# Antibody substitutions against a MoaD/ThiS family protein

The binder, an antibody Fv, covers a patch of strand-borne phenylalanines on a MoaD/ThiS family protein from Maribrevibacterium harenarium, along with a neighbouring, largely polar loop and a lysine on a helix.

Target sequence: MTCVKPLIRVSLSKKPACSPSKGVKVVIGVVPMKINVLFFASAKDVFRCAATDVVLEEACTVLALKQQLASQFDVPLAEVEKLRASIDQDFARDEDLVDPQQHREVALFPPVTGG

Starting Fv: VH: QVQLVQSGAEVKKPGASVKVSCKASGYTFGYSSMSWVRQAPGQGLEWMGVIDPDGDTKYAQKLQGRVTMTTDTSTSTAYMELRSLRSDDTAVYYCARVWLGAFNVWGQGTTVTVSS VL: DIQMTQSPSSLSASVGDRVTITCRASEDIDDSLSWYQQKPGKAPKLLIYAASYLQTGVPSRFSGSGSGTDFTLTISSLQPEDFATYYCQQYDSGTTFGQGTKLEIK

The two are predicted to dock like this:
């Protein structure tokens, strides 16, 4: 399953944004659409960072994004699949679409947060 | 776009009950928890409880036994019922959509006055 | 229960001032803290979540910092519309609000 195509990695490599452990492919001549991925609570421990940018060429499901993040950060997919997600602060299910032309942010966080 | 619209002001006598409604629009109602927060005149914010998308609830300890929170997904509406009202329950009651435990969208508030 | 103590309880400031409000948790809450602005007769408005993330639509003069037990809300250059009451909220274990900080025009 591949909804996130490796495109141009955003090379603004200033802290505090973390980089995935595996590279993102670059496509020459395309200005990619960026989604800011935020990790909260124990998700920060899973990814060992608080945020990353992901380049999406087209819409993808939340599940597909989780799978790509797990691969790119070299973390167990099972740990990532347990996380809840939101798209622009609306809770999202694994089948909901992340569309880089409409959305700006995906947050991942553990289930059962206080409330 | 995302809105929470609450029912109108209520005046109640001690011992009565009140049920405040909170109608959501602009998002998929059944994906988010809804919290209720109240504010007595001149006082700070007091968390009352939360209802999650599965209908499970958690209430503030001081209100346990007097409060019931429910939802009706078919109308995208959350409800908070507070029973055995006392004068110190006079407050503005807010519903708020929960995100990460923060409250990113608030209703306009419902004034409940409990007086004899 | 986690207690949240805000400081100061109130302050007076002038337009253009840099304002700092603090919030202290009785135990480590990591970064599970939000800040709200409330004007008289209005619902609270989320400003900051996860200690330091600016909510969409909130002016960039607002910022948050801290983790663990000590947190700060900063307004870098106070504007007339910023006179309000500010609340912190922890959401690490249950939910607790601070008592509020009233920011008044000098």

All structures and outcomes here are predictions from a modelled interface, not measurements. Numbering runs sequentially along each chain rather than following an antibody convention. Each variant is built on and compared with the incumbent, the best design so far.

## Heavy-chain Ser32Tyr + Val50Thr + light-chain Tyr49Ser

Heavy-chain Ser32, in CDR-H1, rests against target Phe91. In the framework, heavy-chain Val50 meets target Gly115 and light-chain Tyr49 meets target Phe40. The variant scores below the starting design and has no reliable pose. Lost aromatic packing or crowding near target Phe91 could be responsible.

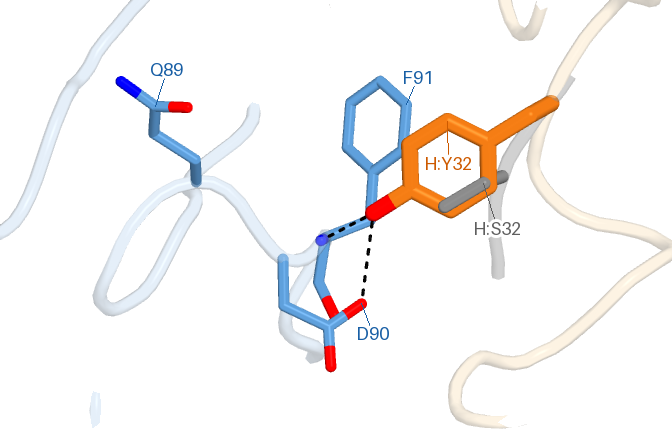
Heavy-chain Ser32Tyr, with the old side chain gray, the new one orange, and target Gln89, Asp90 and Phe91 blue. Throughout, dashed lines are the polar contacts of just the one model drawn; the text follows the consensus of the predictions, so the two can differ.

## Heavy-chain Pro53Tyr + Trp99Phe

Pro53, in CDR-H2, makes no lasting contact, while Trp99, in CDR-H3, lies against target Phe40 and Gln89 and hydrogen-bonds to Ser86. The calculation disfavors the pair and cannot place the Fv with confidence. Phenylalanine's ring lacks a hydrogen-bond donor, which may matter here.

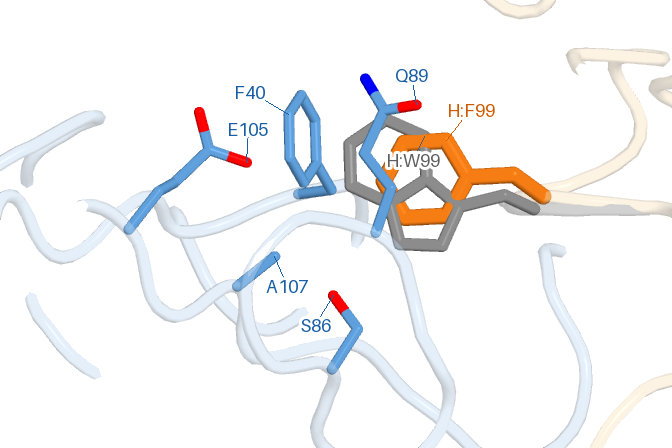
Heavy-chain Trp99Phe with target Phe40, Ser86 and Gln89.

## Heavy-chain Ser32Val + Asn104Gln

Ser32 touches target Phe91, and Asn104, in CDR-H3, hydrogen-bonds to target Gln89. This variant scores below the incumbent, its pose unresolved. Valine's branch may fit poorly, or the longer amide may overshoot its partner.

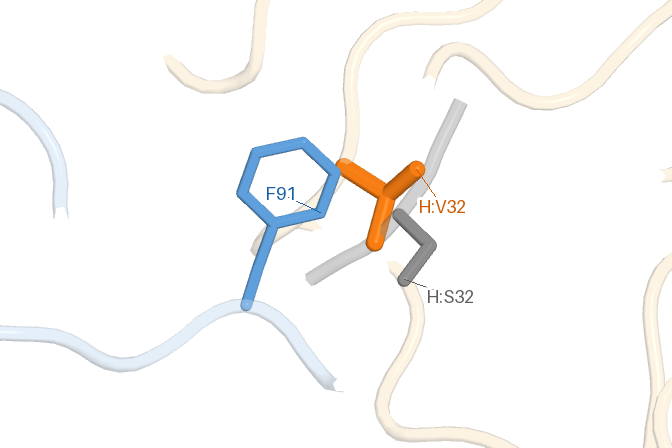
Heavy-chain Ser32Val beside target Phe91.

## Heavy-chain Ser32Thr + light-chain Thr56Ile

The serine against target Phe91 gains a methyl group, and light-chain Thr56, in CDR-L2, has no regular partner. The combination is disfavored, with no dependable pose. Since threonine keeps the hydroxyl, bulk at heavy-chain 32 is a plausible common problem, though it is never tested alone.

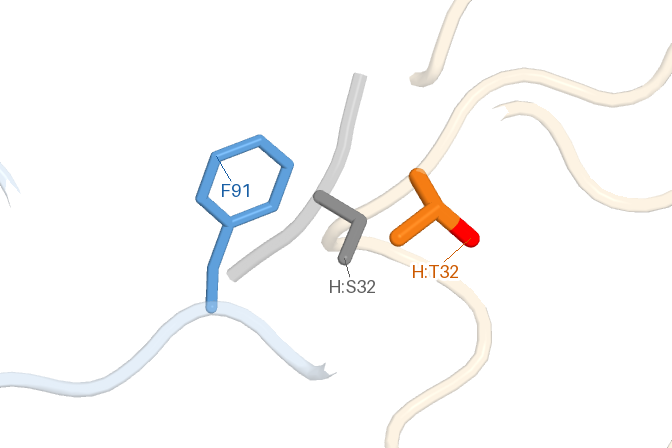
Heavy-chain Ser32Thr beside target Phe91.

## Heavy-chain Ser35Asn + Trp99Leu

Ser35, in CDR-H1, has no consistent contact, whereas Trp99 engages target Phe40, Ser86 and Gln89. The variant scores below the incumbent, and its placement is uncertain. Leucine removes both the ring and the donor, making it the likelier cause.

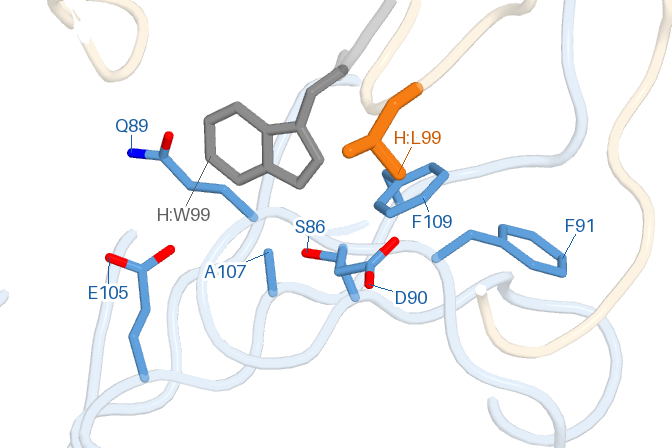
Heavy-chain Trp99Leu with target Ser86, Gln89 and Phe91.

## Heavy-chain Val98Ile + light-chain Ser93Tyr

Heavy-chain Val98, in CDR-H3, grazes target Phe91, and light-chain Ser93, in CDR-L3, holds no contact. The calculation disfavors the variant. No clear pose emerges, and the sparse original contacts do not explain why.

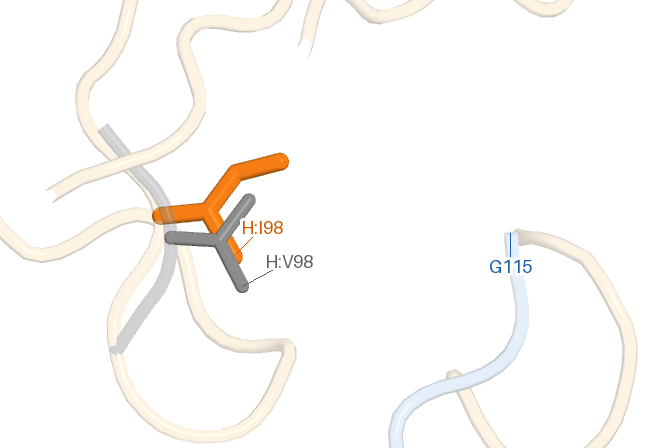
Heavy-chain Val98Ile with target Gly115.

## Heavy-chain Val98Phe + Gly101Lys

Both positions lie in CDR-H3, where Val98 brushes target Phe91 and Gly101 has no stable partner. The result scores below the incumbent and lacks a trustworthy pose. Two much larger side chains may distort the loop.

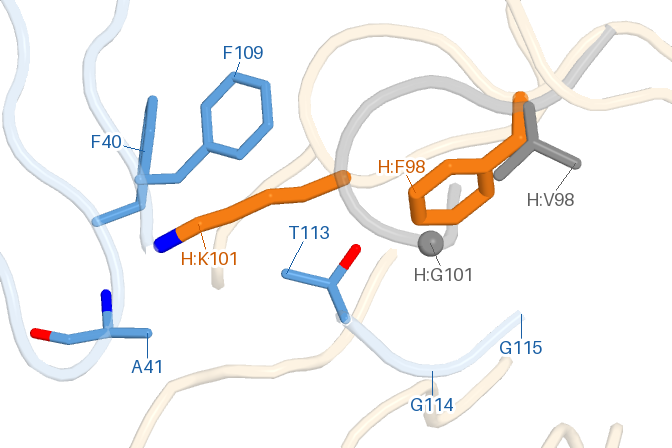
Heavy-chain Val98Phe + Gly101Lys laid onto the incumbent's pose, with target Phe40, Phe109 and Thr113 to Gly115.

## Heavy-chain Tyr27Phe + Gly101Val + light-chain Tyr53Thr

Heavy-chain Tyr27, in CDR-H1, skims target Asp90, and heavy-chain Gly101 is unengaged. Light-chain Tyr53, in CDR-L2, covers target Leu38 and Phe40. The variant is disfavored, with no settled pose. Threonine may be too short to cover that patch, or CDR-H3 may need glycine's flexibility.

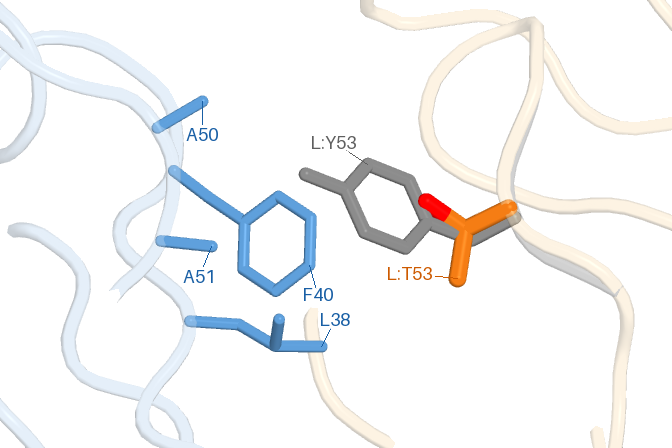
Light-chain Tyr53Thr laid onto the incumbent's pose, with target Leu38, Phe40 and Ala50.

## Heavy-chain Tyr27Phe + light-chain Ala50Thr

Heavy-chain Tyr27 lightly touches target Asp90, while light-chain Ala50, in CDR-L2, sits against target Phe40. The pair scores below the incumbent and cannot be placed reliably. A polar, branched threonine may suit the phenyl ring poorly, but the recurring Tyr27Phe is also suspect.

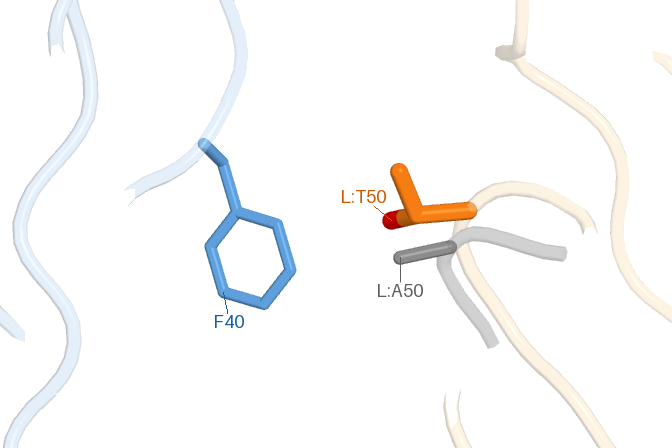
Light-chain Ala50Thr beside target Phe40.

## Heavy-chain Leu100Ser + light-chain Tyr53Ile + Gly94Asn

Heavy-chain Leu100, in CDR-H3, nestles against target Phe40 and Phe109. Light-chain Tyr53 covers target Leu38 and Phe40, and light-chain Gly94, in CDR-L3, grazes the target's terminal glycines. The calculation disfavors the set, leaving the pose undefined. A small, polar serine probably gives up useful hydrophobic packing.

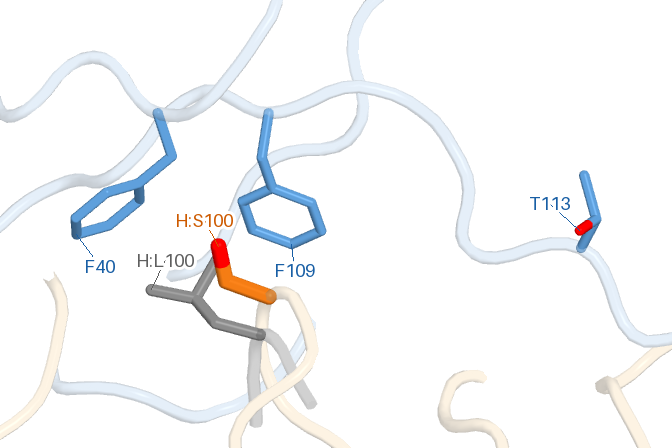
Heavy-chain Leu100Ser with target Phe40, Phe109 and Thr113.

## Heavy-chain Ser35Ala + Asn104Gly + light-chain Asp30Ile

Heavy-chain Ser35 has no regular partner, heavy-chain Asn104 hydrogen-bonds to target Gln89, and light-chain Asp30, in CDR-L1, forms a salt bridge with target Lys44. The variant scores below the incumbent, without a credible pose. The replacements cannot make those polar interactions, which may account for the drop.

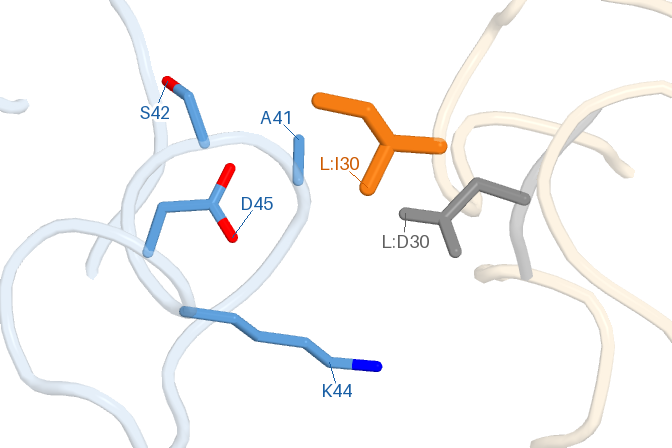
Light-chain Asp30Ile with target Ser42, Lys44 and Asp45.

## Heavy-chain Ser35Asn + light-chain Tyr53Lys + Thr56Trp

Of these residues, only light-chain Tyr53 steadily touches the target, at Leu38 and Phe40. The variant scores about level with the starting design, which remains the incumbent.

Light-chain Lys53 keeps contact with target Phe40, perhaps because its methylene chain reaches further than threonine or isoleucine. Light-chain Trp56 grazes target Arg104, and heavy-chain Asn35 stays unengaged. Heavy-chain Trp99 gains target Phe91, while light-chain Asp30 and Ala50 lose their contacts, so gains and losses may cancel.

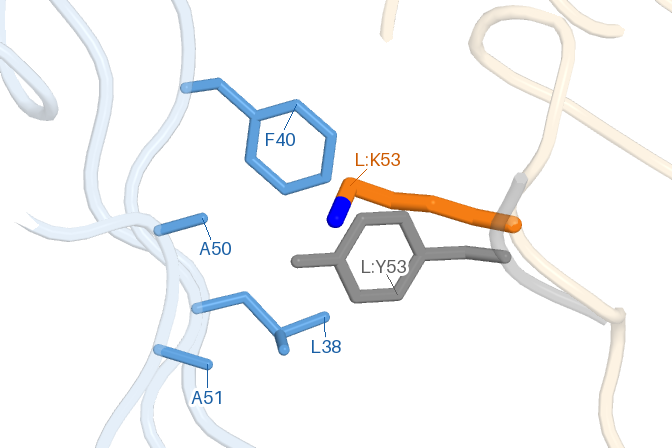
Light-chain Tyr53Lys with target Leu38, Phe40 and Ala50.

## Heavy-chain Tyr31Ile + light-chain Tyr91Arg

Heavy-chain Tyr31, in CDR-H1, lies against target Phe91 and Arg93 and hydrogen-bonds to the latter. Light-chain Tyr91, in CDR-L3, just reaches target Gly114. The pair is disfavored and yields no firm pose. Isoleucine may lack the reach and polarity this target loop calls for.

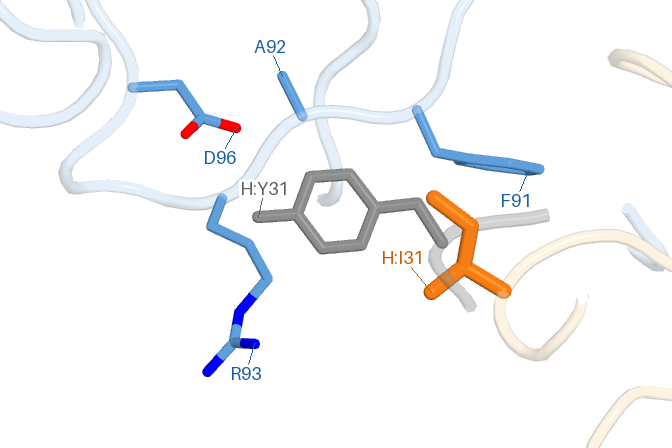
Heavy-chain Tyr31Ile with target Phe91, Arg93 and Asp96.

## Heavy-chain Tyr31Arg + light-chain Ala50Phe

Heavy-chain Tyr31 engages target Phe91 and Arg93, and light-chain Ala50 touches target Phe40. The variant scores above the incumbent, and both substitutions are carried forward.

In a shifted pose, heavy-chain Arg31 still lies against both target residues, hydrogen-bonds to the Phe91 backbone and forms a salt bridge with target Asp96. These bonds may offset the nearby positive charge of target Arg93. Light-chain Phe50 offers target Phe40 a broader nonpolar face, so either substitution could drive the gain.

Elsewhere, the heavy-chain Thr28 backbone hydrogen-bonds to target Asp90, and heavy-chain Trp99 and Leu100 reach target Phe91 as heavy-chain Ser32 leaves it. The salt bridges from heavy-chain Arg97 to target Asp90 and from light-chain Asp30 to target Lys44 are lost.

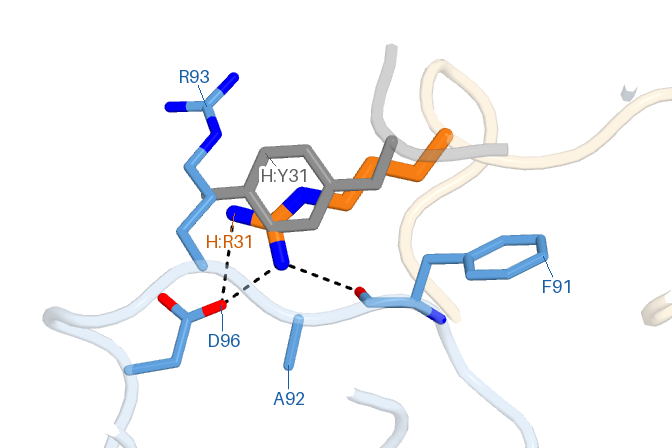
Heavy-chain Tyr31Arg with target Phe91, Arg93 and Asp96.

## Heavy-chain Trp99Tyr + light-chain Asp92Lys + Ser93Tyr

Heavy-chain Trp99 now touches target Phe40, Gln89 and Phe91 and hydrogen-bonds to Ser86. Neither CDR-L3 residue has a lasting contact. The calculation strongly favors this variant, which becomes the incumbent.

Heavy-chain Tyr99 preserves those interactions and also fits against target Ser86. A ring bearing a donor seems to suit the site, consistent with the phenylalanine and leucine results. Light-chain Lys92 and Tyr93 find no steady partner, but may contribute indirectly.

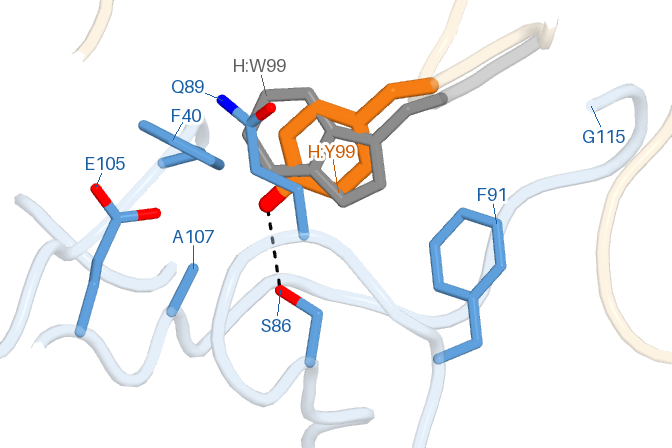
Heavy-chain Trp99Tyr with target Phe40, Ser86, Gln89 and Phe91.

## Heavy-chain Asn104Ser + light-chain Gln55His

Heavy-chain Asn104 and light-chain Gln55, in CDR-L2, both hydrogen-bond to target Gln89. The variant scores below the incumbent. Light-chain His55 keeps its bond, but heavy-chain Ser104 scarcely reaches, and heavy-chain Arg97 trades a bond to the Gln89 backbone for one to its side chain. With glutamine and glycine also in disfavored variants, asparagine may have the best-matched length at heavy-chain 104.

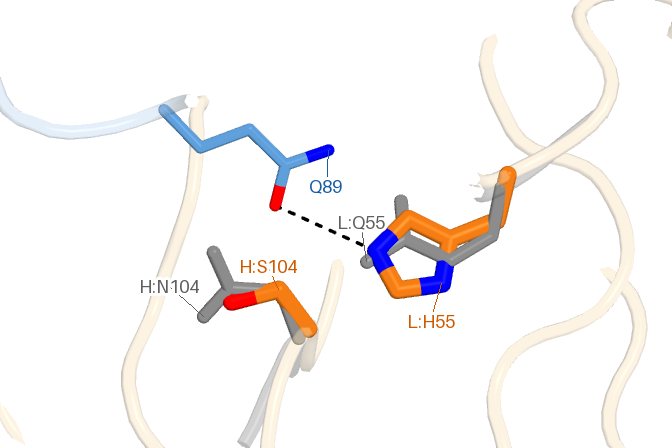
Light-chain Gln55His + heavy-chain Asn104Ser around target Gln89.

## Heavy-chain Val98Asp + light-chain Asp31Glu

Heavy-chain Val98 grazes target Phe91, and light-chain Asp31, in CDR-L1, forms a salt bridge with target Lys44. The pair is favored by the calculation and carried forward. The new residues make the same contacts, so these do not explain the gain. Glutamate's extra methylene might ease the geometry of the bridge.

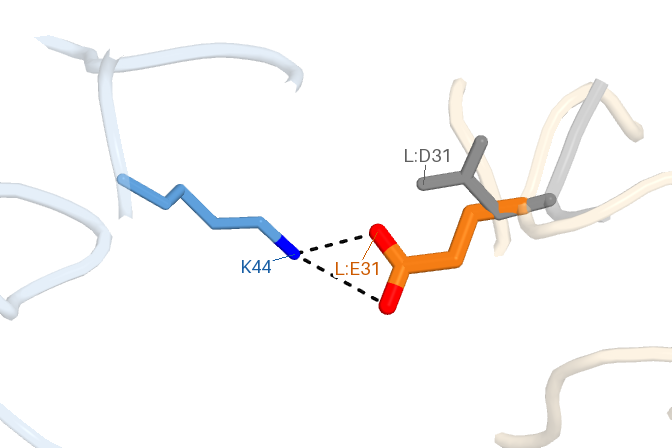
Light-chain Asp31Glu beside target Lys44.

## Heavy-chain Arg31Glu + Leu100Trp

Arg31 engages target Phe91, Arg93 and Asp96, while Leu100 sits among target Phe40, Phe91 and Phe109. The variant scores far below the incumbent.

Glu31 retains only packing with target Phe91, and Trp100 keeps target Phe40 and Phe109 but loses Phe91. The pose shifts: heavy-chain Thr28 loses its bonds to target Asp90, and heavy-chain Tyr99 its packing with target Ser86. A restored bridge from heavy-chain Arg97 to target Asp90 and hydrogen bonds from heavy-chain Tyr99 and light-chain Tyr49 to target Glu105 do not compensate. Repulsion from target Asp96, tryptophan's bulk, or both may be the cause.

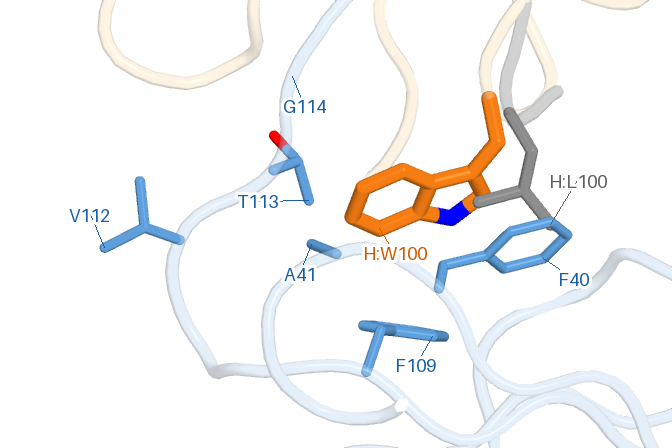
Heavy-chain Leu100Trp, with the incumbent laid onto the new pose, near target Phe40, Phe109 and Val112.

## The final design and what the target wants

The best design combines heavy-chain Tyr31Arg + Val98Asp + Trp99Tyr with light-chain Asp31Glu + Ala50Phe + Asp92Lys + Ser93Tyr. It scores far above the start, and its interface is predicted with confidence.

Final Fv: VH: QVQLVQSGAEVKKPGASVKVSCKASGYTFGRSSMSWVRQAPGQGLEWMGVIDPDGDTKYAQKLQGRVTMTTDTSTSTAYMELRSLRSDDTAVYYCARDYLGAFNVWGQGTTVTVSS VL: DIQMTQSPSSLSASVGDRVTITCRASEDIDESLSWYQQKPGKAPKLLIYFASYLQTGVPSRFSGSGSGTDFTLTISSLQPEDFATYYCQQYKYGTTFGQGTKLEIK

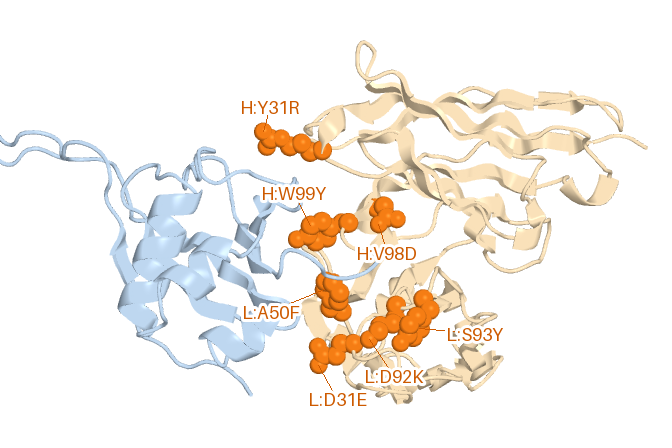
The final complex, with the target pale blue, the binder pale orange and the side chains that differ from the start as orange spheres.

Because substitutions always come in groups, preferences at single positions are inferences. Around target Phe40, the predictions favor aromatic and hydrophobic cover from light-chain Tyr49, Phe50 and Tyr53 and a medium-sized heavy-chain Leu100. Heavy-chain 99 links this patch to target Ser86 and does best with a ring that can hydrogen-bond.

Along the target loop, they favor polar groups of matching reach: heavy-chain Arg31 for target Asp96 and the Phe91 backbone, heavy-chain Thr28 for target Asp90, and heavy-chain Asn104 with light-chain Gln55 for target Gln89. An acid at light-chain 31 complements target Lys44.

The predictions disfavor variants that enlarge heavy-chain Ser32 or Gly101, add hydrophobic bulk at heavy-chain 98, remove the donor at heavy-chain 99, or resize heavy-chain Leu100 or Asn104. They also argue against isoleucine or glutamate at heavy-chain 31, and against short, branched side chains at light-chain 50 and 53.